# Editing an antibody against an Arc-like DNA binding protein

Our target is a bacterial Arc-like DNA binding domain-containing protein: MAERKAISLRLDPAVHDAIARWAADDLRSVNAQIEVILRDGLRRAGRLSNNTGELPKRGRPRKDAAKSNDA

We start from this antibody Fv, with its heavy chain (HC) and light chain (LC) each numbered sequentially: VH: QVQLLQSGAELVRPGSSVKISCKASGYSLLKIAIHWVKQRPGQGLEWIGQIRLFNGETHYNGNFRDKATLTADKSSSTAYMHLSSLTSEDSAVYFCARFGASEGPKAYWGQGTLVTVSA VL: DIQMTQSPASLSVSVGETVTITCRASENLDNNLIWYQQKQGKSPQLLVYAASKLVDGVPSRFSGSGSGTQYSLKINSLQSEDFGSYYCQHVLLYPYTFGAGTKLEIK

Backbone model:
């Protein structure tokens, strides 16, 4: 049985508040929002095992890489 | 108040394509996602994907990867869904939707666009 | 992808009865689950978010419960306006899949 790993975070309050607002806008928990943001960032960086939510079609780079760094 | 107004019904032939629009009015649209949902007659809801108007970022259900392409025009607050290589399986009502939580949790749905694929 | 198993597929019940609809997910949703009501020919309407939080304006006879992989929507003292279809949806990870739906019909 695979369990999720827990880690404690210390975030800049402005970053935390932005994540919390985003989570509220998408009607999901802050923890789920952080997971989605991290997965998108890892995928754009080529550091996520490729298998889920296949990125959009070839021909136009997705803005996924830009969003991981607040471009 | 937030409204999502979709383009009108489409009657199209197999093998063709169609582009459905979803125009958002009201405040606070740029940061939220516009979701697209399929509902075949008498059947349930299928999530197609989402797009954020601010930057065009998309996520798709893999079942629709080769069927649907989502785009957005930020200046007109309009999301689009392009459906390609239409077959009778694509005959459905297509909804756009968004969530909003700033004044309490809500979901805003467009009125739906009926697409009928007929020979 | 997270699979959502919703049951029952349909119910035939009378006004005043209590109804429970269930949704089982293939993995822990951490309460990232939404319930919708859809009337014939209309767009879906949000009833419950975060598994148990009732949207403003939804009658208190509706309640959501559950955790982990198992969730329920309960309708106490069913009213005539409650007939229609009900769907669960998770919002944990992409894709945001729906349950297959429950059609609630008047007996």
């Amino acid at each position: 049985m695979a369990e999720r790993k827990a880690i404690s975070l210390r975030l800049d309050p402005a970053v935390h508040d932005a994540i919390a607002r985003w989570a509220a806008d998408d009607l999901r928990s802050v923890n789920a929002q952080i997971e989605v943001i991290l997965r998108d960032g890892l995928r754009r960086a080529g550091r996520l095992s490729n298998n889920t939510g296949e990125l959009p079609k070839r021909g136009r780079p997705r803005k996924d890489a830009a969003k991981s760094n607040d471009a | 108040q937030v409204q999502l107004l979709q383009s009108g019904a489409e009657l199209v032939r197999p093998g063709s394509s169609v582009k459905i629009s979803c125009k958002a009015s009201g405040y606070s649209l740029l940061k939220i996602a516009i979701h697209w949902v399929k509902q075949r007659p008498g059947q349930g809801l299928e999530w197609i994907g989402q797009i954020r108007l601010f930057n065009g970022e998309t996520h798709y259900n893999g079942n629709f990867r080769d069927k649907a392409t989502l785009t957005a025009d930020k200046s007109s607050s309009t999301a689009y869904m392009h459906l390609s290589s239409l077959t009778s399986e694509d005959s459905a009502v297509y909804f756009c939707a968004r969530f909003g939580a700033s004044e309490g949790p809500k979901a805003y749905w467009g009125q739906g666009t009926l697409v009928t694929v007929s020979a | 992808d997270i699979q959502m198993t919703q049951s029952p597929a349909s119910l035939s019940v009378s006004v005043g009865e209590t109804v429970t609809i269930t949704c089982r997910a293939s993995e822990n949703l951490d309460n990232n689950l939404i319930w919708y009501q859809q009337k014939q020919g209309k767009s879906p309407q949000l009833l419950v978010y975060a598994a148990s939080k009732l949207v403003d304006g939804v009658p208190s006879r509706f309640s959501g419960s559950g955790s982990g992989t198992q969730y329920s929507l309960k309708i106490n003292s069913l009213q005539s306006e409650d007939f229609g279809s009900y769907y669960c949806q998770h919002v944990l990870l992409y894709p945001y899949t729906f349950g297959a739906g429950t059609k609630l019909e008047i007996k």

Every structure and binding outcome here comes from prediction, and nothing has been measured.

## 1. LC L93F

We begin in CDR-L3 with LC L93F, a predicted gain. Leucine and phenylalanine both rest against R39 on a target helix, but a flat aromatic ring probably suits arginine better. Next door, LC Y94 picks up packing and a hydrogen bond with target D40, while HC G100 gains a backbone hydrogen bond to target D25. This mutant becomes the parent sequence, the one we edit and compare against.

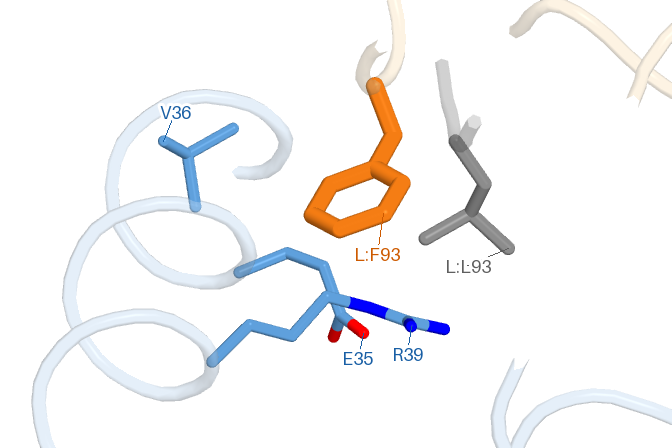
LC L93F beside target E35, V36 and R39, with the old side chain gray, the new one orange and the target blue. Dashes in these pictures mark polar contacts in a single prediction; the text goes by what most predictions agree on, which may be fewer bonds.

## 2. LC N32R

LC N32R, in CDR-L1, comes out far behind in the prediction. The asparagine hydrogen-bonds to both the backbone and the side chain of S29, in a target loop. With arginine, the antibody cannot be placed reliably, so we can only infer that the longer side chain spoils a close polar fit.

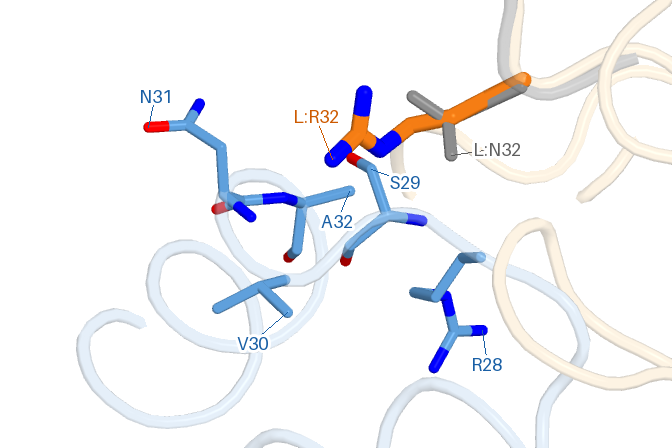
LC N32R laid onto the parent's pose, near target R28, S29 and N31.

## 3. HC F99H + LC N32S + LC Y94T

Combining HC F99H + LC N32S + LC Y94T gives a large predicted loss. The histidine in CDR-H3 keeps target L27 but lets go of D26. The serine lies against target R28 and makes neither bond to S29, and the threonine gives up tyrosine's hold on target D40. With three contact points altered and the antibody shifted, we cannot single out one edit.

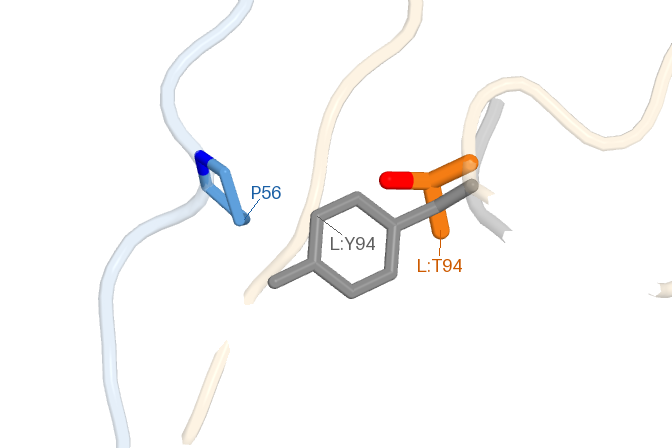
LC Y94T near target P56, with the old binder laid onto the new pose.

## 4. HC F99Y + HC P105L + LC Y96F

Predicted affinity is lower for HC F99Y + HC P105L + LC Y96F. In CDR-H3, the tyrosine still covers target D26 and L27, and the leucine meets L27 more fully than proline does. In CDR-L3, phenylalanine stays against target R28 but lacks the hydroxyl that bonds to it. That may be the cost, although the salt bridge from LC E27 to target R4 also disappears.

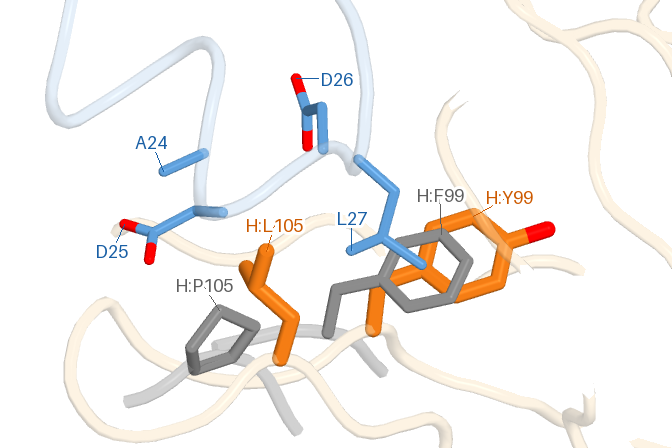
HC F99Y + HC P105L beside target A24, D25, D26 and L27.

## 5. LC N28I

LC N28I leaves predicted affinity about level. A backbone hydrogen bond from this CDR-L1 position to target R4 gives way to a glancing contact, which suggests that the bond contributes little. We keep the parent sequence.

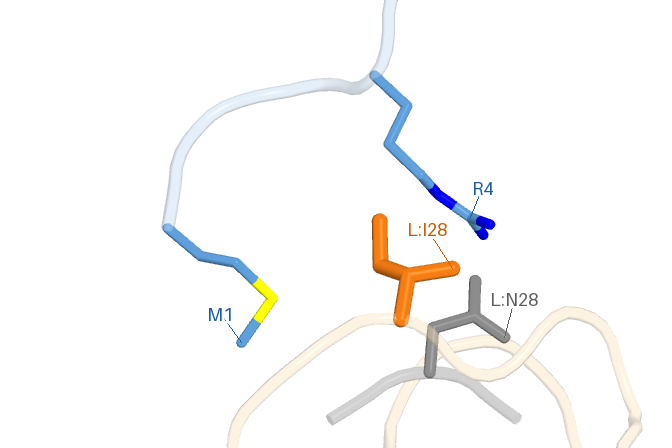
LC N28I with target M1 and R4.

## 6. HC S102N

With HC S102N, in CDR-H3, the prediction is essentially a tie. Serine has no lasting partner on the target, and asparagine only brushes target D25. This position seems peripheral, and the edit is not kept.

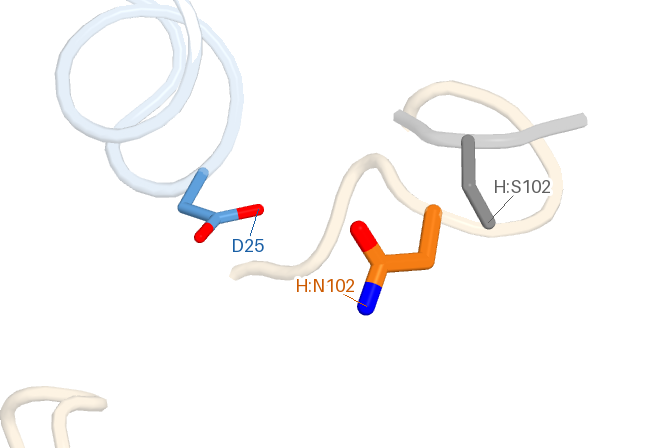
HC S102N near target D25.

## 7. LC N32M

LC N32M brings a large predicted loss. Methionine cannot reproduce asparagine's hydrogen bonds to target S29, and no trustworthy binding arrangement emerges. Because methionine is neutral, charge alone is unlikely to explain the earlier arginine result. Length and hydrogen-bond geometry could explain both.

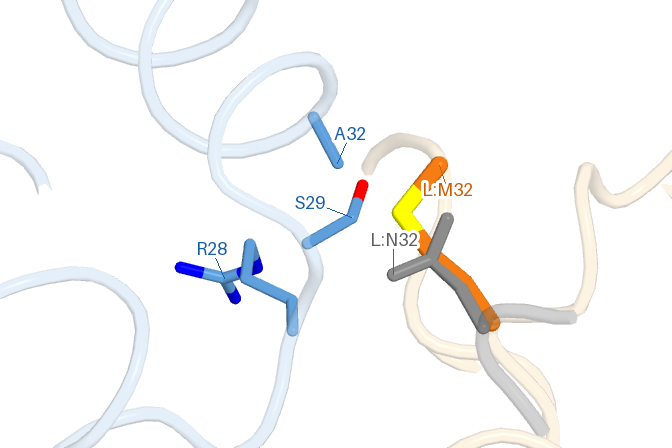
LC N32M laid onto the parent's pose, with target R28, S29 and A32.

## 8. HC T58S + HC H59D + HC S102H

The mutant HC T58S + HC H59D + HC S102H falls far behind in the prediction. In CDR-H2, HC H59 hydrogen-bonds to target D40. Aspartate would plausibly repel that acid, and in the shifted complex it instead meets target P56 and forms a salt bridge with target R58. The new serine grazes target R58 and R60, while HC H102 finds no stable partner. Contacts with target W22 and R4 are lost elsewhere, so the blame may be shared.

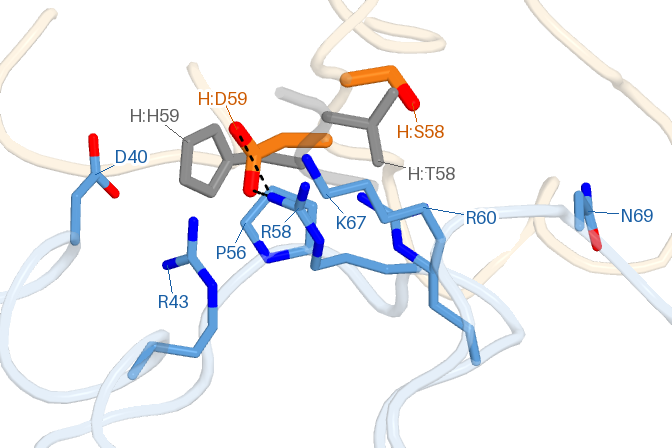
HC H59D + HC T58S among target D40, P56, R58 and R60.

## 9. LC N28S

LC N28S makes no appreciable difference to predicted affinity, and the parent sequence stays. Like isoleucine, serine loses the backbone bond and only skims target R4. Two quite different side chains now point to a tolerant position.

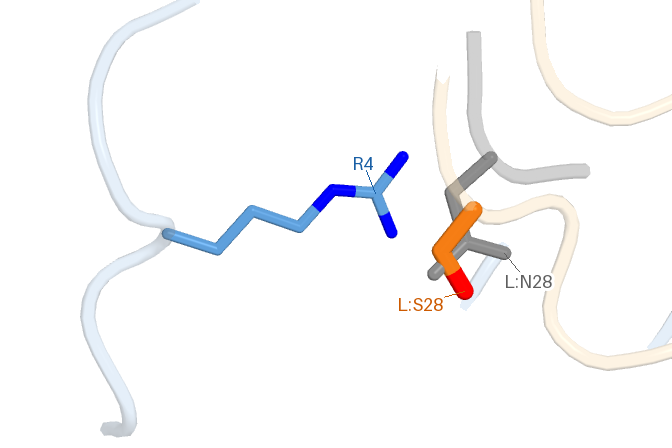
LC N28S beside target R4.

## 10. HC I32S + HC R52Y + HC E57L

HC I32S + HC R52Y + HC E57L comes out ahead in the prediction. In CDR-H1, serine settles against target D25, where isoleucine has no regular contact, and neighboring HC A33 gains a backbone bond to target D26. In CDR-H2, arginine packs against target W22 and forms a salt bridge with D26, whereas tyrosine packs against and hydrogen-bonds to both.

The leucine sacrifices glutamate's salt bridge to target R44, but also removes a negative charge near target D40. Any of these edits could help, and all three enter the parent sequence.

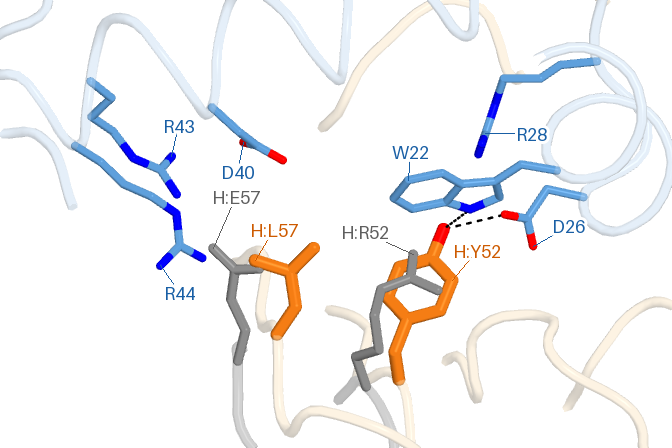
HC R52Y + HC E57L with target W22, D26, R28, D40 and R44.

## 11. LC N32S + LC I34D + LC L92T

For LC N32S + LC I34D + LC L92T, predicted affinity is far lower, and the complex is too uncertain to read new contacts from. In the parent sequence, LC I34 lightly touches target L27, and LC L92 does the same with target R4, A32 and V36. Losing asparagine's bonds to target S29 is one suspect, and putting a charge beside hydrophobic L27 is another.

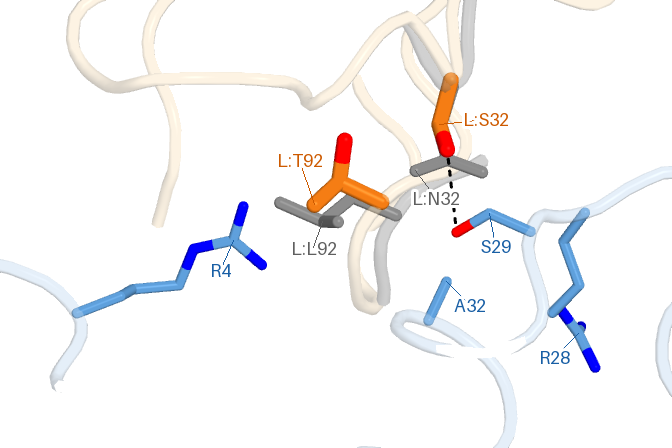
LC N32S + LC L92T near target R4, R28, S29 and A32.

## 12. HC S32I + HC Y52R + LC N32D

HC S32I + HC Y52R + LC N32D is a predicted loss. The two HC edits restore starting residues, giving up the packing on target D25 and tyrosine's hydrogen bonds. Arginine regains its salt bridge to target D26, but sits near the like charge of target R28. The aspartate preserves both bonds to target S29, so the reversions look the likelier cause, though we cannot separate the three.

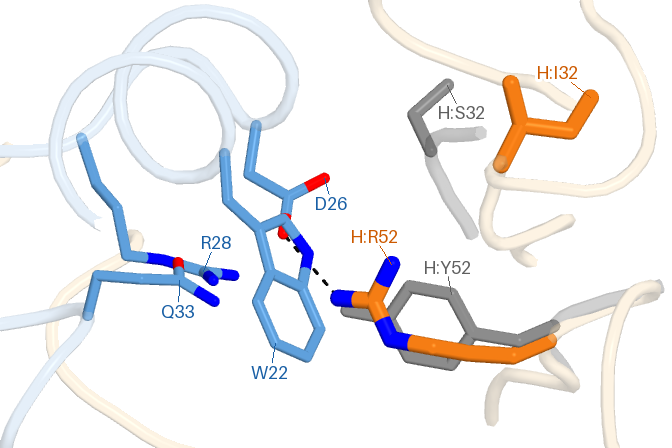
HC Y52R + HC S32I near target W22, D26 and R28, with the old binder laid onto the new pose.

## 13. HC S32A + LC D30S + LC Y49G

Predicted affinity drops with HC S32A + LC D30S + LC Y49G. Alanine barely reaches target D25, which serine packs against. The LC edits, in CDR-L1 and the framework, remove faint contacts with target S29 and L27 respectively. HC A33 also loses its bond to target D26, and HC P105 its packing on L27. Several small losses may be adding up.

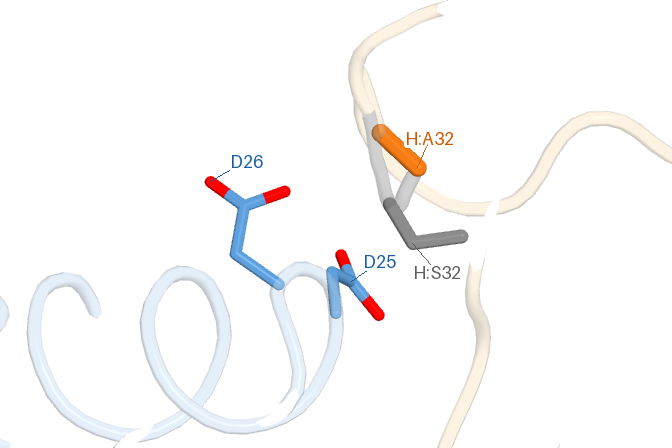
HC S32A beside target D25 and D26.

## 14. HC H59R

On its own, HC H59R comes out behind in the prediction. Histidine offers target D40 both packing and a hydrogen bond, and arginine replaces these with a salt bridge. Meanwhile the antibody moves, taking HC P105 off target L27 and LC Y94 off target V36. The charge pairing apparently fails to make up for a poorer fit.

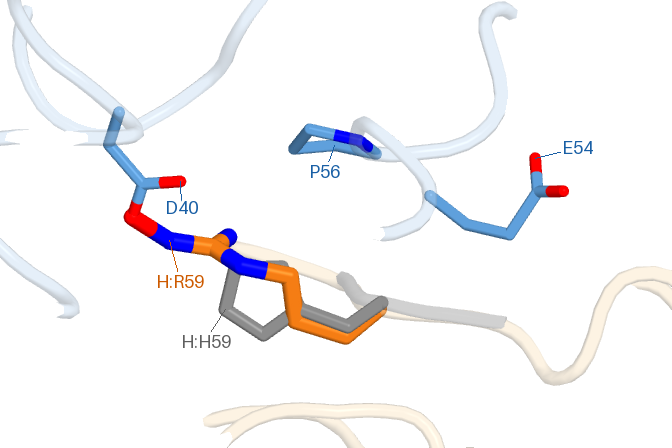
HC H59R near target D40, E54 and P56, with the old binder laid onto the new pose.

## 15. HC Y52L

We see a predicted loss for HC Y52L. Leucine keeps none of tyrosine's contacts with target W22 and D26, and the CDR-H1 contacts with target D25 and D26 slip too. This single edit suggests that hydrophobicity is not enough here, and that the ring and its hydroxyl supply useful reach and hydrogen bonding.

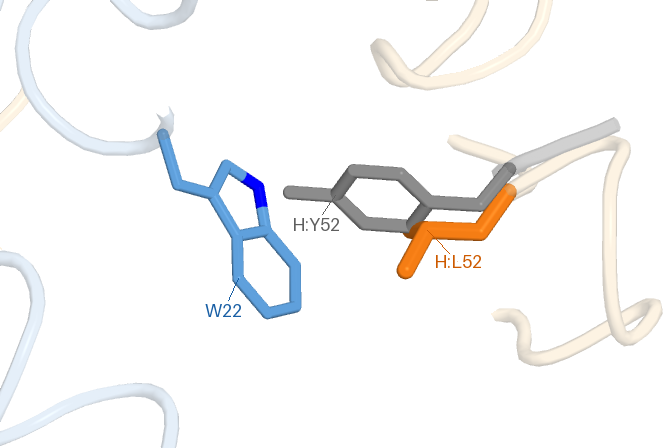
HC Y52L near target W22, with the old binder laid onto the new pose.

## 16. LC L92W

With LC L92W, predicted affinity is higher. Leucine at this CDR-L3 position only grazes target R4, A32 and V36, while tryptophan lies against target R4, N31, A32 and E35. Its broad ring probably fills space that leucine leaves open. LC F93 also gains packing on target V36, and LC N28 recovers its backbone bond to R4. This becomes the parent sequence.

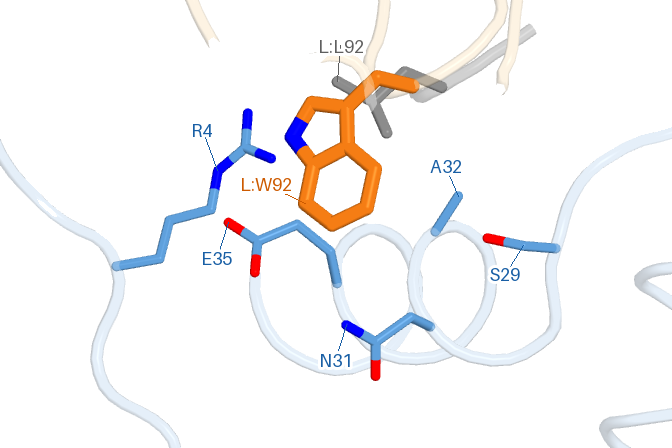
LC L92W among target R4, N31, A32 and E35.

## 17. HC G56Y + LC V91Y + LC F93Q

HC G56Y + LC V91Y + LC F93Q produces a large predicted loss. The CDR-H2 tyrosine loses glycine's faint touch on target A71, and the CDR-L3 tyrosine, despite its size, makes less contact with target R28 than valine does. Glutamine adds a hydrogen bond to target R39 but loses V36. Poorer CDR-L3 packing is a plausible cause, though no edit is isolated.

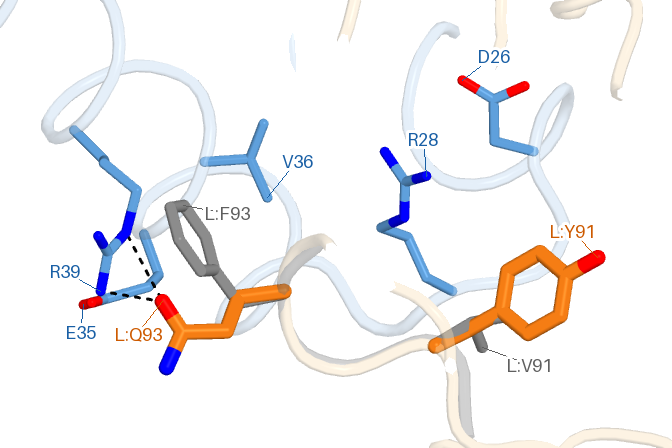
LC F93Q + LC V91Y near target R28, V36 and R39, with the old binder laid onto the new pose.

## 18. HC H59Y

HC H59Y runs about even in the prediction and is not carried forward. Like histidine, tyrosine packs against target D40 and hydrogen-bonds to it. Set beside aspartate and arginine, this suggests a preference for a ring that can donate a hydrogen bond.

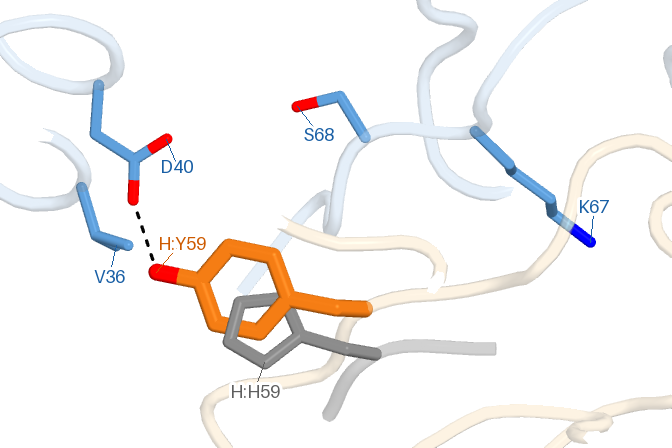
HC H59Y with target V36, D40, K67 and S68.

## What this target wants from a binder

The best design is mutant 16, which carries HC I32S + HC R52Y + HC E57L + LC L92W + LC L93F. Its interface is confidently modelled, and its predicted affinity is far higher than at the start.

Here is its sequence: VH: QVQLLQSGAELVRPGSSVKISCKASGYSLLKSAIHWVKQRPGQGLEWIGQIYLFNGLTHYNGNFRDKATLTADKSSSTAYMHLSSLTSEDSAVYFCARFGASEGPKAYWGQGTLVTVSA VL: DIQMTQSPASLSVSVGETVTITCRASENLDNNLIWYQQKQGKSPQLLVYAASKLVDGVPSRFSGSGSGTQYSLKINSLQSEDFGSYYCQHVWFYPYTFGAGTKLEIK

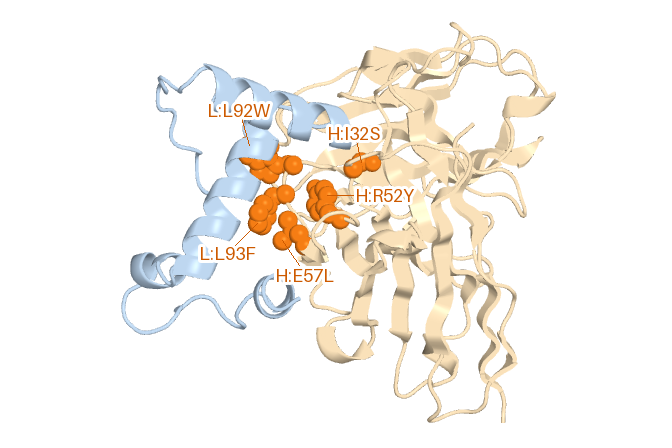
The final complex, with the target pale blue, the binder pale orange and side chains that differ from the start as orange spheres.

The predictions favor aromatic side chains where they meet the target closely: LC W92 against target R4, N31, A32 and E35, LC F93 against target V36 and R39, and HC Y52 bonding to target W22 and D26. They also favor a short polar partner for target S29, as LC N32 provides, and histidine or tyrosine at HC 59 facing target D40.

The evidence is less direct where edits come in groups. There the predictions support keeping HC S32 at target D25, HC F99 over target D26 and L27, LC V91 and Y96 at target R28, and LC Y94 and an uncharged HC 57 near target D40. LC 28 and HC 102 appear to leave room for variation.

They argue against long side chains at LC 32, leucine at HC 52, and arginine or probably aspartate at HC 59. On this target, a new salt bridge or a bigger side chain does not by itself bring a predicted gain, and the surrounding packing and hydrogen bonds seem to matter at least as much.